Client: The target is bacterial 1-deoxy-D-xylulose-5-phosphate synthase: METDKSPEAFKLARSKIMYIEDKSEGIDGSARIGRVFFSKSGKTLYYRGRKFQSLKGRGFKANYFDVETGNHFWISGPRKDKNDRLHGGNQGVEIDQDVYEEYVEYTSS

The starting nanobody, numbered sequentially along its chain, is: QVQLQESGGGLVQPGGSLRLSCAASGRTYLTIAMGWFRQAPGKGREFVASIEVDEGSTDYTDSVKGRFTISRDNAKNTMYLQMNNLKPEDTATYYCARLDLVYTRYSSRLYDHWGQGTQVTVSS

Predicted starting complex, target first:
């Protein structure tokens, strides 16, 4: 039998449902609601096999970059009113299957 | 699918040093953190040290601070624990652990992987 799955040092790999928008194709880039994992410090974000770090205010309508490709992203807590996209509400926003029920509850409360 | 292999354990006198290694084989996933745990006979497993892969941040249990150093070889994805000034209280089976983020088509999940352990005995 394995010991505790998330020993003290590892239990800080926290996750949240986030809005993730790919800015590499302009204003109306691909956007998703998905589960983002955080490093212990929160400086590195992980989503769908990608690693992100803060642009530290340098981005144009973007706050994070994919450390491997350099592509810019907007990553934020999802809005309860589903108006996460600046120019189109939730047009073209996909909801990852593993967060669907949690997101529906969040936006309904 | 992921196998962790510890090495470097052994018998050493008090005040001595050992260097443990943990190598991974099998399928490669996105590794977030690695660490060392130990278990003495008749006791529960306890945390010893950890390292975050992308940021290099380390953490140690109080009883080993200043004596043990965790590190990682960037090129080989291998983790080490340098143990100096060893004491009889450090006698235990040492296990390496790795925390991976696995993405499937529909979800992301954290998996912790464990080695089978290597014995460290500190005795006069």
């Amino acid at each position: 039998m394995e010991t505790d799955k998330s020993p003290e040092a590892f239990k800080l790999a926290r996750s949240k449902i986030m809005y993730i928008e790919d800015k590499s194709e302009g204003i109306d880039g691909s956007a998703r609601i998905g589960r983002v994992f955080f490093s212990k410090s929160g400086k590195t974000l992980y989503y769908r096999g990608r690693k992100f770090q803060s642009l530290k205010g340098r981005g144009f309508k973007a706050n994070y970059f994919d450390v491997e490709t350099g592509n810019h992203f907007w990553i934020s807590g999802p809005r309860k009113d589903k108006n996460d996209r600046l120019h189109g509400g939730n047009q073209g926003v996909e909801i990852d299957q593993d967060v669907y029920e949690e997101y529906v509850e969040y936006t309904s409360s | 699918q992921v196998q962790l292999q510890e090495s470097g354990g052994g018998l050493v006198q008090p005040g001595g040093s050992l260097r443990l290694s943990c190598a991974a084989s099998g399928r490669t996933y996105l590794t977030i953190a690695m660490g060392w745990f130990r278990q003495a006979p008749g006791k529960g497993r306890e945390f010893v040290a950890s390292i975050e892969v992308d940021e290099g941040s380390t953490d140690y249990t109080d009883s080993v601070k200043g004596r043990f150093t965790i590190s990682r070889d960037n090129a080989k994805n291998t983790m080490y624990l340098q143990m100096n000034n060893l004491k009889p209280e450090d006698t235990a089976t040492y296990y390496c652990a790795r925390l991976d983020l696995v993405y499937t088509r529909y979800s992301s999940r954290l998996y912790d992987h464990w080695g089978q352990g290597t014995q460290v005995t500190v005795s006069s």

Consultant: Every structure here is predicted, and every binding outcome is inferred from those models rather than measured.

Client: What does L30F/Y106R/S108A do to the starting nanobody?

Consultant: It comes out far behind in the prediction. Originally, binder L30 rests against target Y46, G49 and K51, binder Y106 meets target Q97, and binder S108 contacts target F37 and D98. The variant cannot be placed reliably, so the cause is unclear. The start remains the working design.

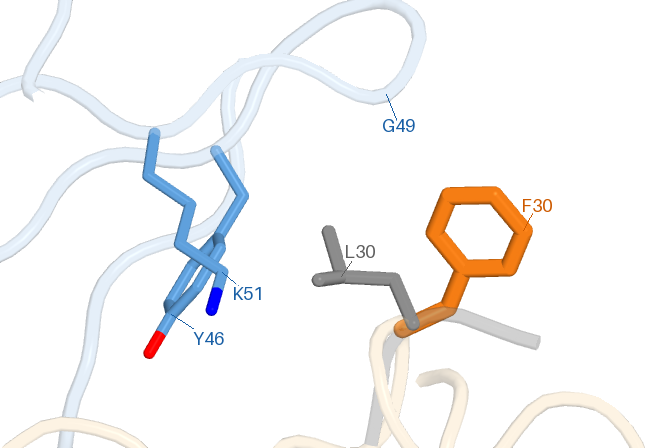
L30F overlaid on the earlier pose near target Y46, G49 and K51, with the old side chain gray, the new one orange and target residues blue. Here and below, any dashes link polar atoms that lie close in one sampled model; the text goes by what most predictions agree on, which may be fewer bonds.

Client: What about E52R/S107P/D112F?

Consultant: This is a much poorer predicted binder, with no dependable pose. Binder E52 normally lies against target K40 and hydrogen-bonds to its backbone. Arginine might be repelled by that lysine, although proline could also distort the binder's CDR3 loop.

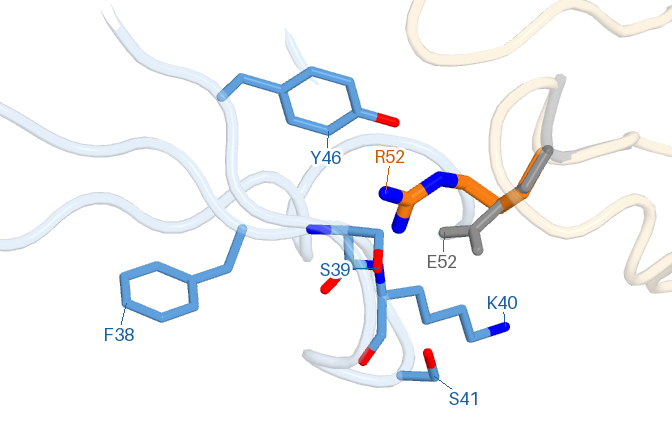
E52R overlaid on the earlier pose near target S39, K40 and S41.

Client: And S107G/D112L?

Consultant: That pair is predicted to stabilize the complex, and it becomes the working design. Binder D112 only grazes target E2, D4 and K5, whereas leucine packs against K5 and F10. Trading a charge near two acidic residues for a nonpolar contact plausibly helps. Binder G107 keeps little of serine's contact with target D98, and its own contribution is unknown.

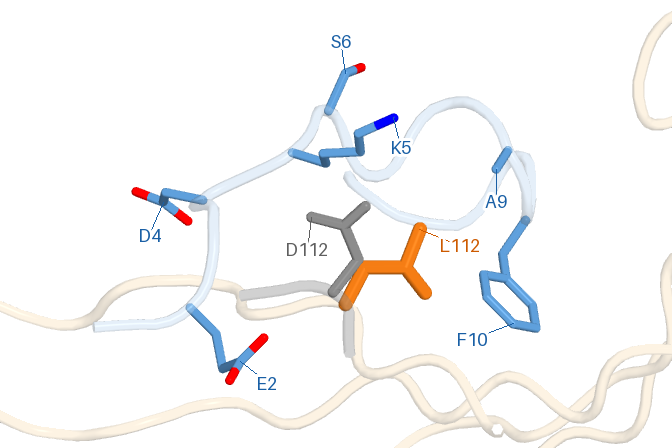
D112L near target E2, D4, K5 and F10.

Client: How does E55D/G107S fare from there?

Consultant: It falls behind in the prediction. Binder E55 hydrogen-bonds to target S39, S41 and T44, including the T44 backbone. Aspartate keeps only the S41 bond and leans on target K43, suggesting that it is too short to span the site. Binder position 107 just brushes target D98 either way.

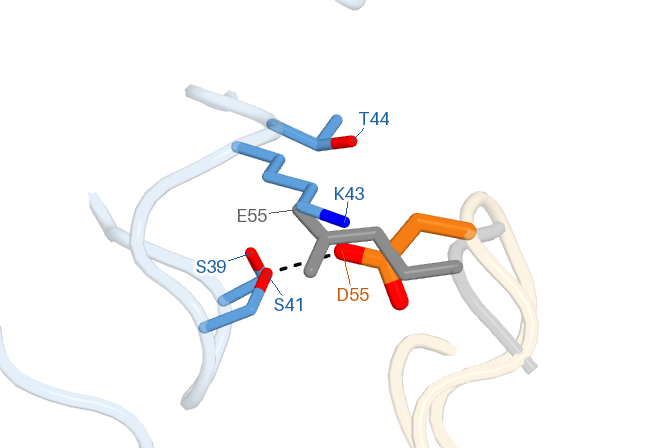
E55D among target S39, S41, K43 and T44.

Client: What happens with L30W/A97F/Y106R?

Consultant: The variant is a poorer predicted binder. Binder W30 keeps target G49 and K51 but loses Y46, and binder position 97 trades target F10 for A9 and L12. The nanobody shifts, and its F37 and S50 also leave target F10, perhaps because of the added bulk. Binder position 106 stays marginal.

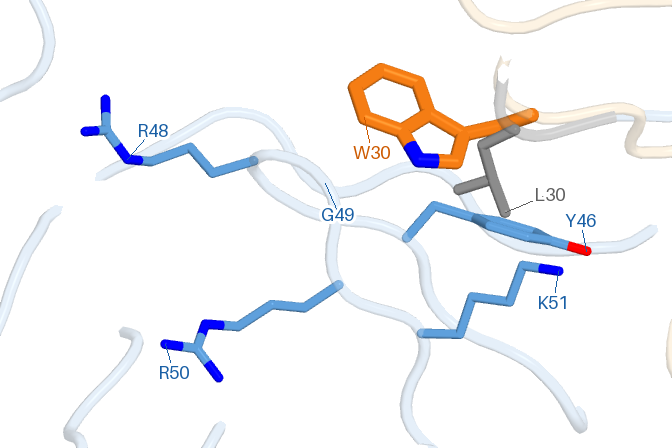
L30W beside target Y46, G49 and K51.

Client: How about E52T/L101I?

Consultant: These substitutions are predicted to destabilize the complex. Binder I101 still meets target F37 and Y46, but binder T52 lacks glutamate's hydrogen bond to the target K40 backbone. The pose moves, and binder E55 loses its bonds to target T44. Those polar losses may explain the result.

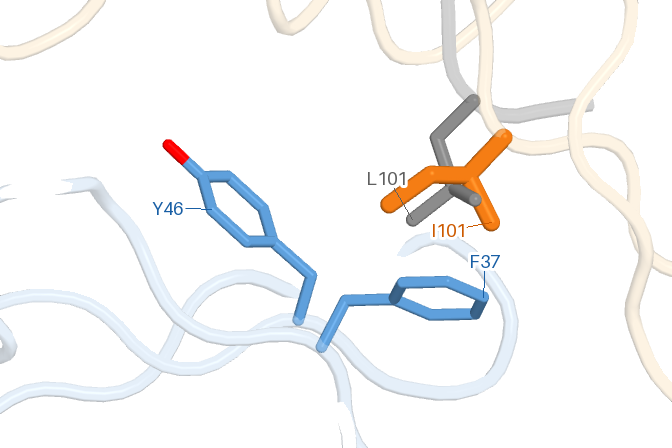
L101I beside target F37 and Y46.

Client: What does I32M/G35L give?

Consultant: It comes out about level in the prediction, so the working design stays. Binder M32 keeps target Y46 and adds A13, while binder L35 reaches target A9. However, the nanobody repositions and its F37 and S50 lose target F10, so gains and losses may cancel.

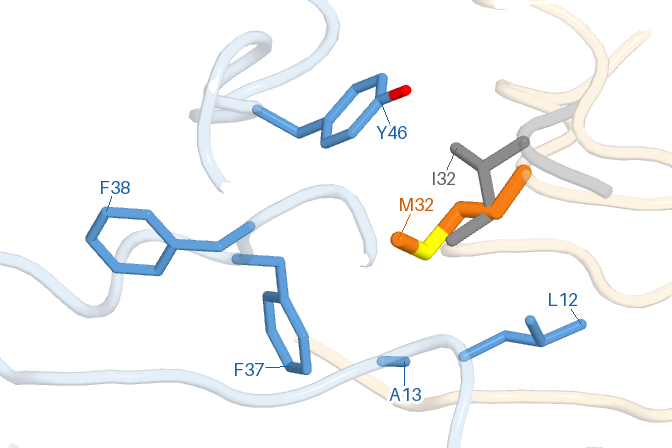
I32M near target A13, F37 and Y46.

Client: And A33K/T104N?

Consultant: This variant comes out ahead in the prediction, and both substitutions carry forward. Binder K33 packs against target F10 as alanine does, but also reaches its backbone with a hydrogen bond. In the adjusted pose, binder F37 gains target S6 and P7, and binder F47 gains target K5. Binder position 104 has no lasting contact before or after, making lysine the likelier contributor, though it is not isolated.

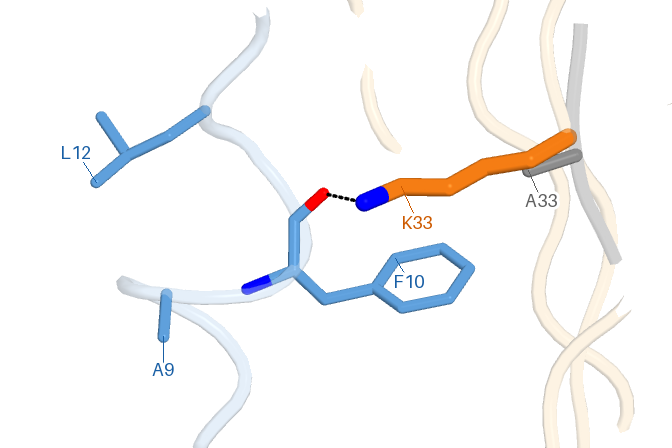
A33K near target A9, F10 and L12.

Client: What is the effect of L99M/L110F?

Consultant: The result is a poorer predicted binder. Binder position 99 moves from target K11 to F10, and position 110 exchanges target A13 for L12 while keeping F37. Elsewhere, binder L30 loses target Y46, G49 and K51, so repacking one patch may disturb another.

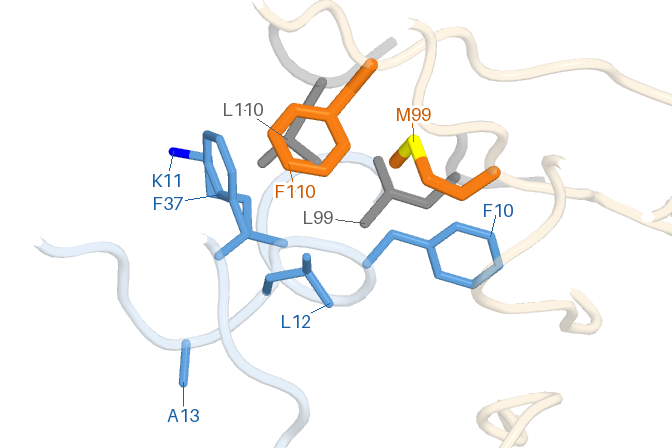
L99M and L110F near target F10, K11, L12, A13 and F37.

Client: Where does I32K/R105L land?

Consultant: Far behind in the prediction, without a trustworthy pose. Binder I32 normally sits against the ring of target Y46, while binder R105 has no consistent partner. Placing a charge at that nonpolar contact is a plausible cause, but an indirect effect of R105L is possible.

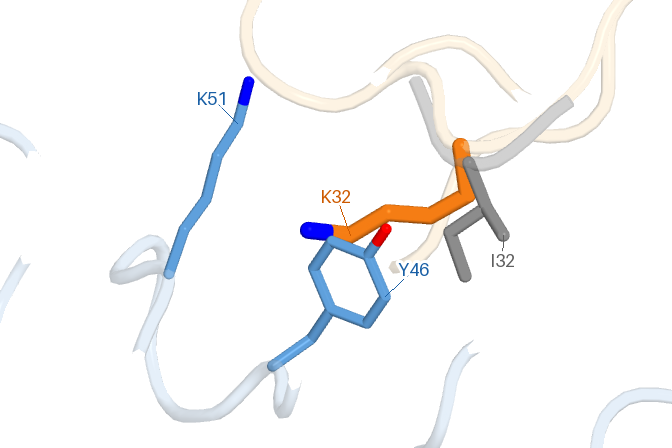
I32K overlaid on the earlier pose near target Y46 and K51.

Client: What about L30F/Y103K?

Consultant: The pair is predicted to destabilize the complex greatly. Binder Y103 hydrogen-bonds to target R48, whereas lysine loses that bond and brings two positive charges together. Binder F30 retains target G49 but loses Y46 and K51. Either change could hurt, and new backbone bonds from binder Y106 to target Q97 and D98 apparently do not compensate.

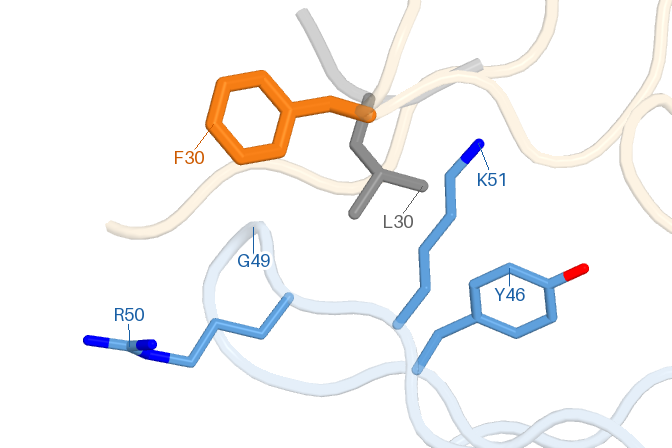
L30F beside target Y46, G49, R50 and K51.

Client: How does Y29F/K33A/G107S compare?

Consultant: It trails the working design in the prediction. Binder A33 still touches target F10 but loses the backbone hydrogen bond, and the shifted framework gives up contacts with target S6 and K5. That fits a useful role for lysine without proving it. Binder S107 now rests on target D98, and binder position 29 remains without a steady contact.

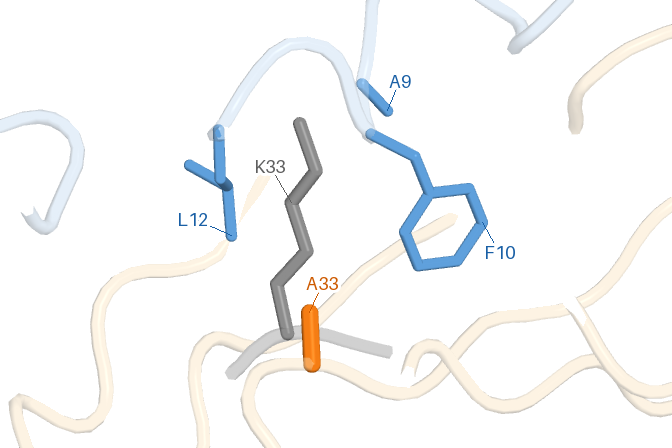
K33A near target A9, F10 and L12.

Client: And V53W/D54V/D100E?

Consultant: This is a better predicted binder and becomes the working design. Binder V54 keeps the packing against target T44 and K51, yet gives up aspartate's hydrogen bond to Y46 and salt bridge with K51. Binder positions 53 and 100 have no persistent contacts in either form, while binder S50 regains target F10. The contacts do not readily explain the gain, though valine may be easier to remove from water than aspartate.

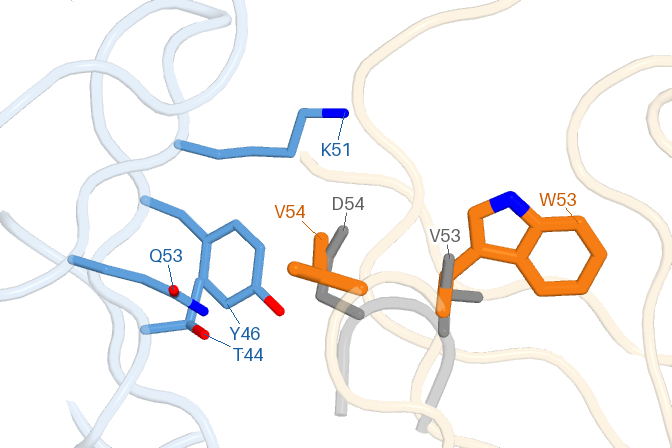
V53W and D54V with target T44, Y46, K51 and Q53.

Client: What does K33I/V54S do?

Consultant: It is predicted to destabilize the complex. Binder S54 restores a hydrogen bond to target Y46 but loses valine's packing on T44 and K51. Binder I33 touches target F10, but its side chain cannot bond to the backbone, and framework contacts with target K5 and S6 disappear. Either substitution could be responsible.

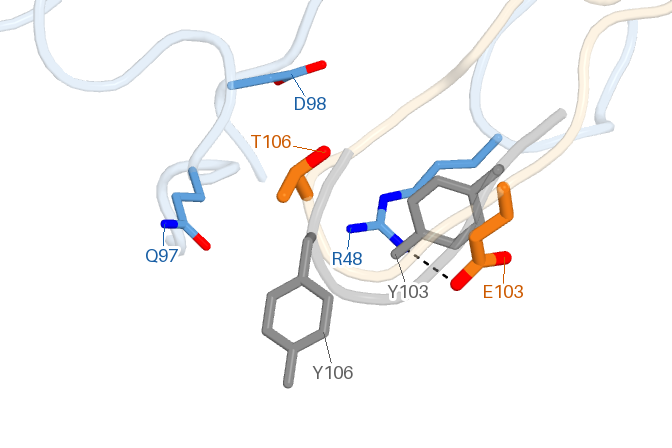
Y103E and Y106T near target R48, Q97 and D98.

Client: Before settling that comparison, how does L30S/Y103E/Y106T, which precedes it, fare against the same working design?

Consultant: It is a far poorer predicted binder. Binder E103 replaces tyrosine's hydrogen bond to target R48 with a salt bridge, and binder T106 makes backbone bonds to target Q97 and D98. However, binder S30 loses leucine's packing on target Y46, G49, R50 and K51, and binder L110 leaves target A13. Those losses may outweigh the polar gains. Neither this variant nor K33I/V54S carries forward.

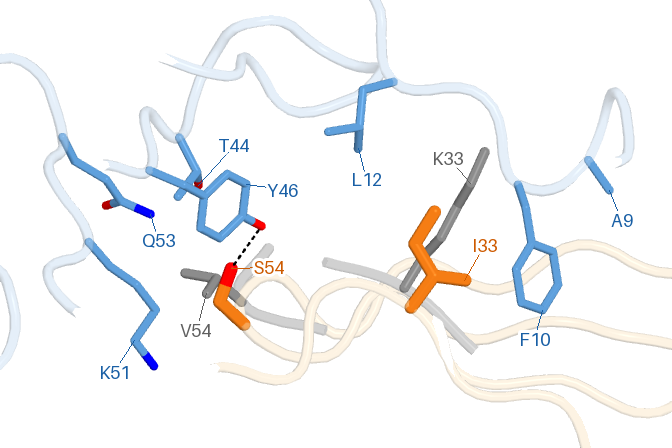
K33I and V54S near target F10, T44, Y46 and K51.

Client: How about K33T/G107S?

Consultant: The prediction puts it far behind. Binder T33 stays against target F10 without lysine's backbone bond, and binder F47 again loses target K5. Threonine is probably too short to stand in. Binder position 107 hardly meets target D98 either way, so the contacts only partly explain so large a drop.

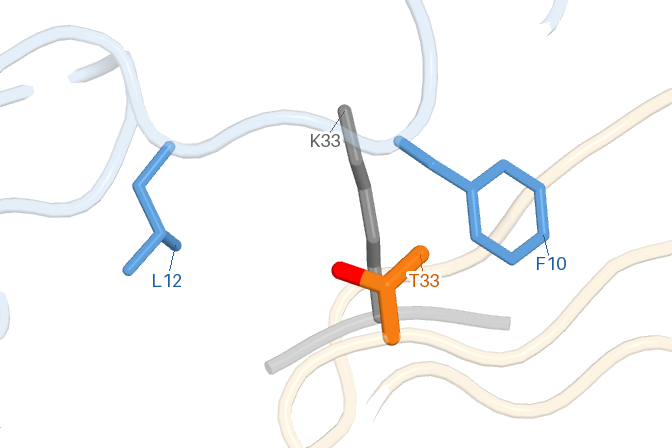
K33T beside target F10 and L12.

Client: What happens with Y106P/L110A?

Consultant: It makes a poorer predicted binder. Binder P106 loses tyrosine's packing on target Q97 and its backbone bond to D98, while binder A110 no longer reaches target A13 and F37. The pose shifts, and binder K33 bonds to the backbone of target A9 instead of F10. Both substitutions plausibly loosen CDR3.

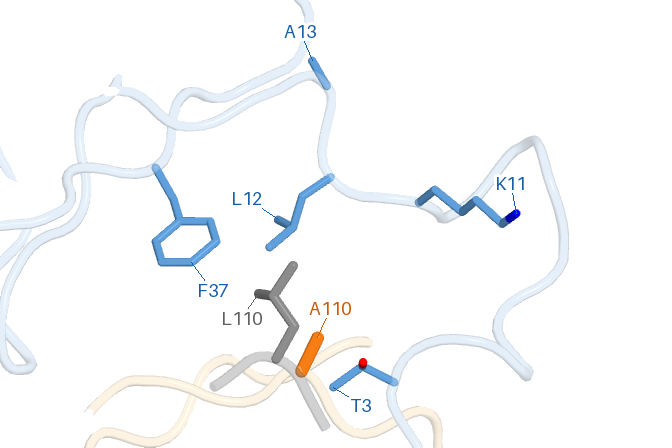
L110A near target T3, L12, A13 and F37.

Client: And L30R/E55Q/D59Q?

Consultant: This set is predicted to destabilize the complex severely, leaving no reliable pose. Binder R30 would put a positive charge where leucine meets target R50 and K51. The glutamines remove the charges from binder E55, which bonds to target S39, S41 and T44, and binder D59, which pairs with target K5. Any of these could contribute.

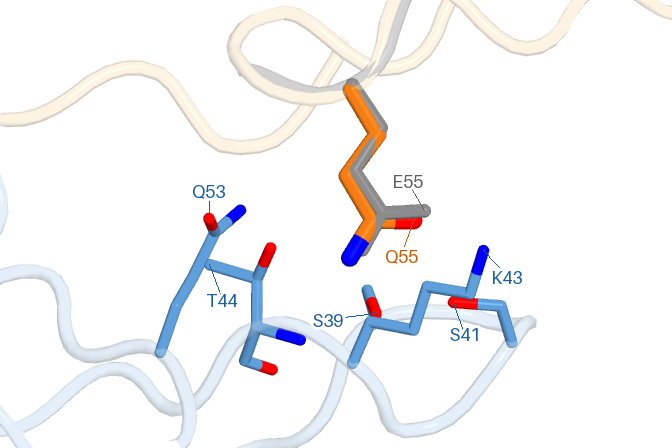
E55Q overlaid on the earlier pose near target S39, S41 and T44.

Client: What does L30A/L101P give?

Consultant: Predicted binding is essentially unchanged, and the working design stays. Binder A30 gives up most of leucine's packing, and binder P101 keeps target F37 but loses Y46. New contacts may compensate: binder Y29 meets target G49, and binder Y103 reaches target F37 and the R35 backbone. Leucine at position 30 therefore appears dispensable in this combination.

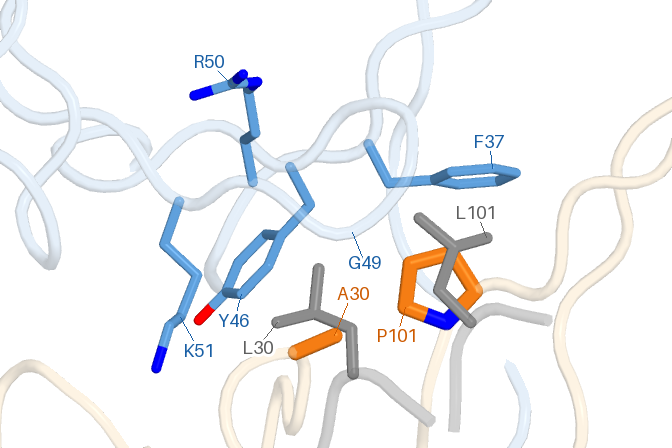
L30A and L101P near target F37, Y46, G49 and K51.

Client: Which design is best overall?

Consultant: The one carrying A33K/V53W/D54V/D100E/T104N/S107G/D112L. It is a far better predicted binder than the start, with a confidently modelled interface. Its sequence is: QVQLQESGGGLVQPGGSLRLSCAASGRTYLTIKMGWFRQAPGKGREFVASIEWVEGSTDYTDSVKGRFTISRDNAKNTMYLQMNNLKPEDTATYYCARLELVYNRYGSRLYLHWGQGTQVTVSS

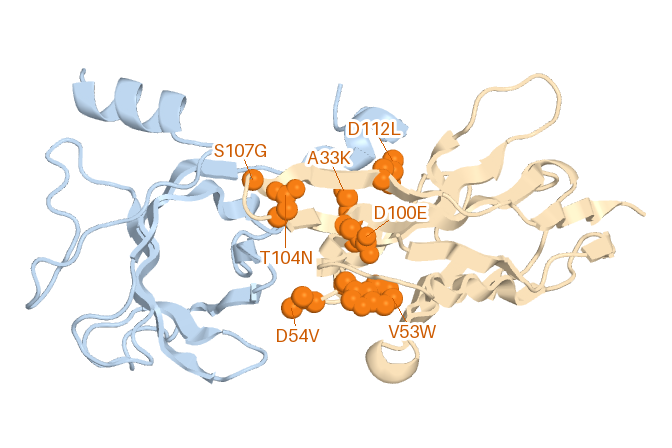
The whole final complex, with the target pale blue, the binder pale orange and side chains that differ from the start as orange spheres.

Client: What does this target want from a binder?

Consultant: The predictions favor largely nonpolar packing around target F10, supplied by binder F37, F47 and L112, together with a lysine at position 33 that reaches the F10 backbone. They also favor hydrophobic side chains at binder positions 32, 101 and 110, covering target Y46, F37 and A13. Valine suits binder position 54 despite the lost salt bridge. Leucine suits position 30, although alanine is tolerated alongside P101.

Among polar contacts, the favored design uses binder E55 to span target S39, S41 and T44, and binder E52 to reach the target K40 backbone. Binder Y103 engages target R48, binder D59 pairs with target K5, and the CDR3 backbone bonds to target D98.

The predictions disfavor variants that shorten binder K33, E55 or L110, put an aromatic ring at position 30, or add positive charge at positions 30, 32, 52 or 103, near the target's lysines and arginines. Because every variant combines substitutions, each of these single-position preferences remains an inference.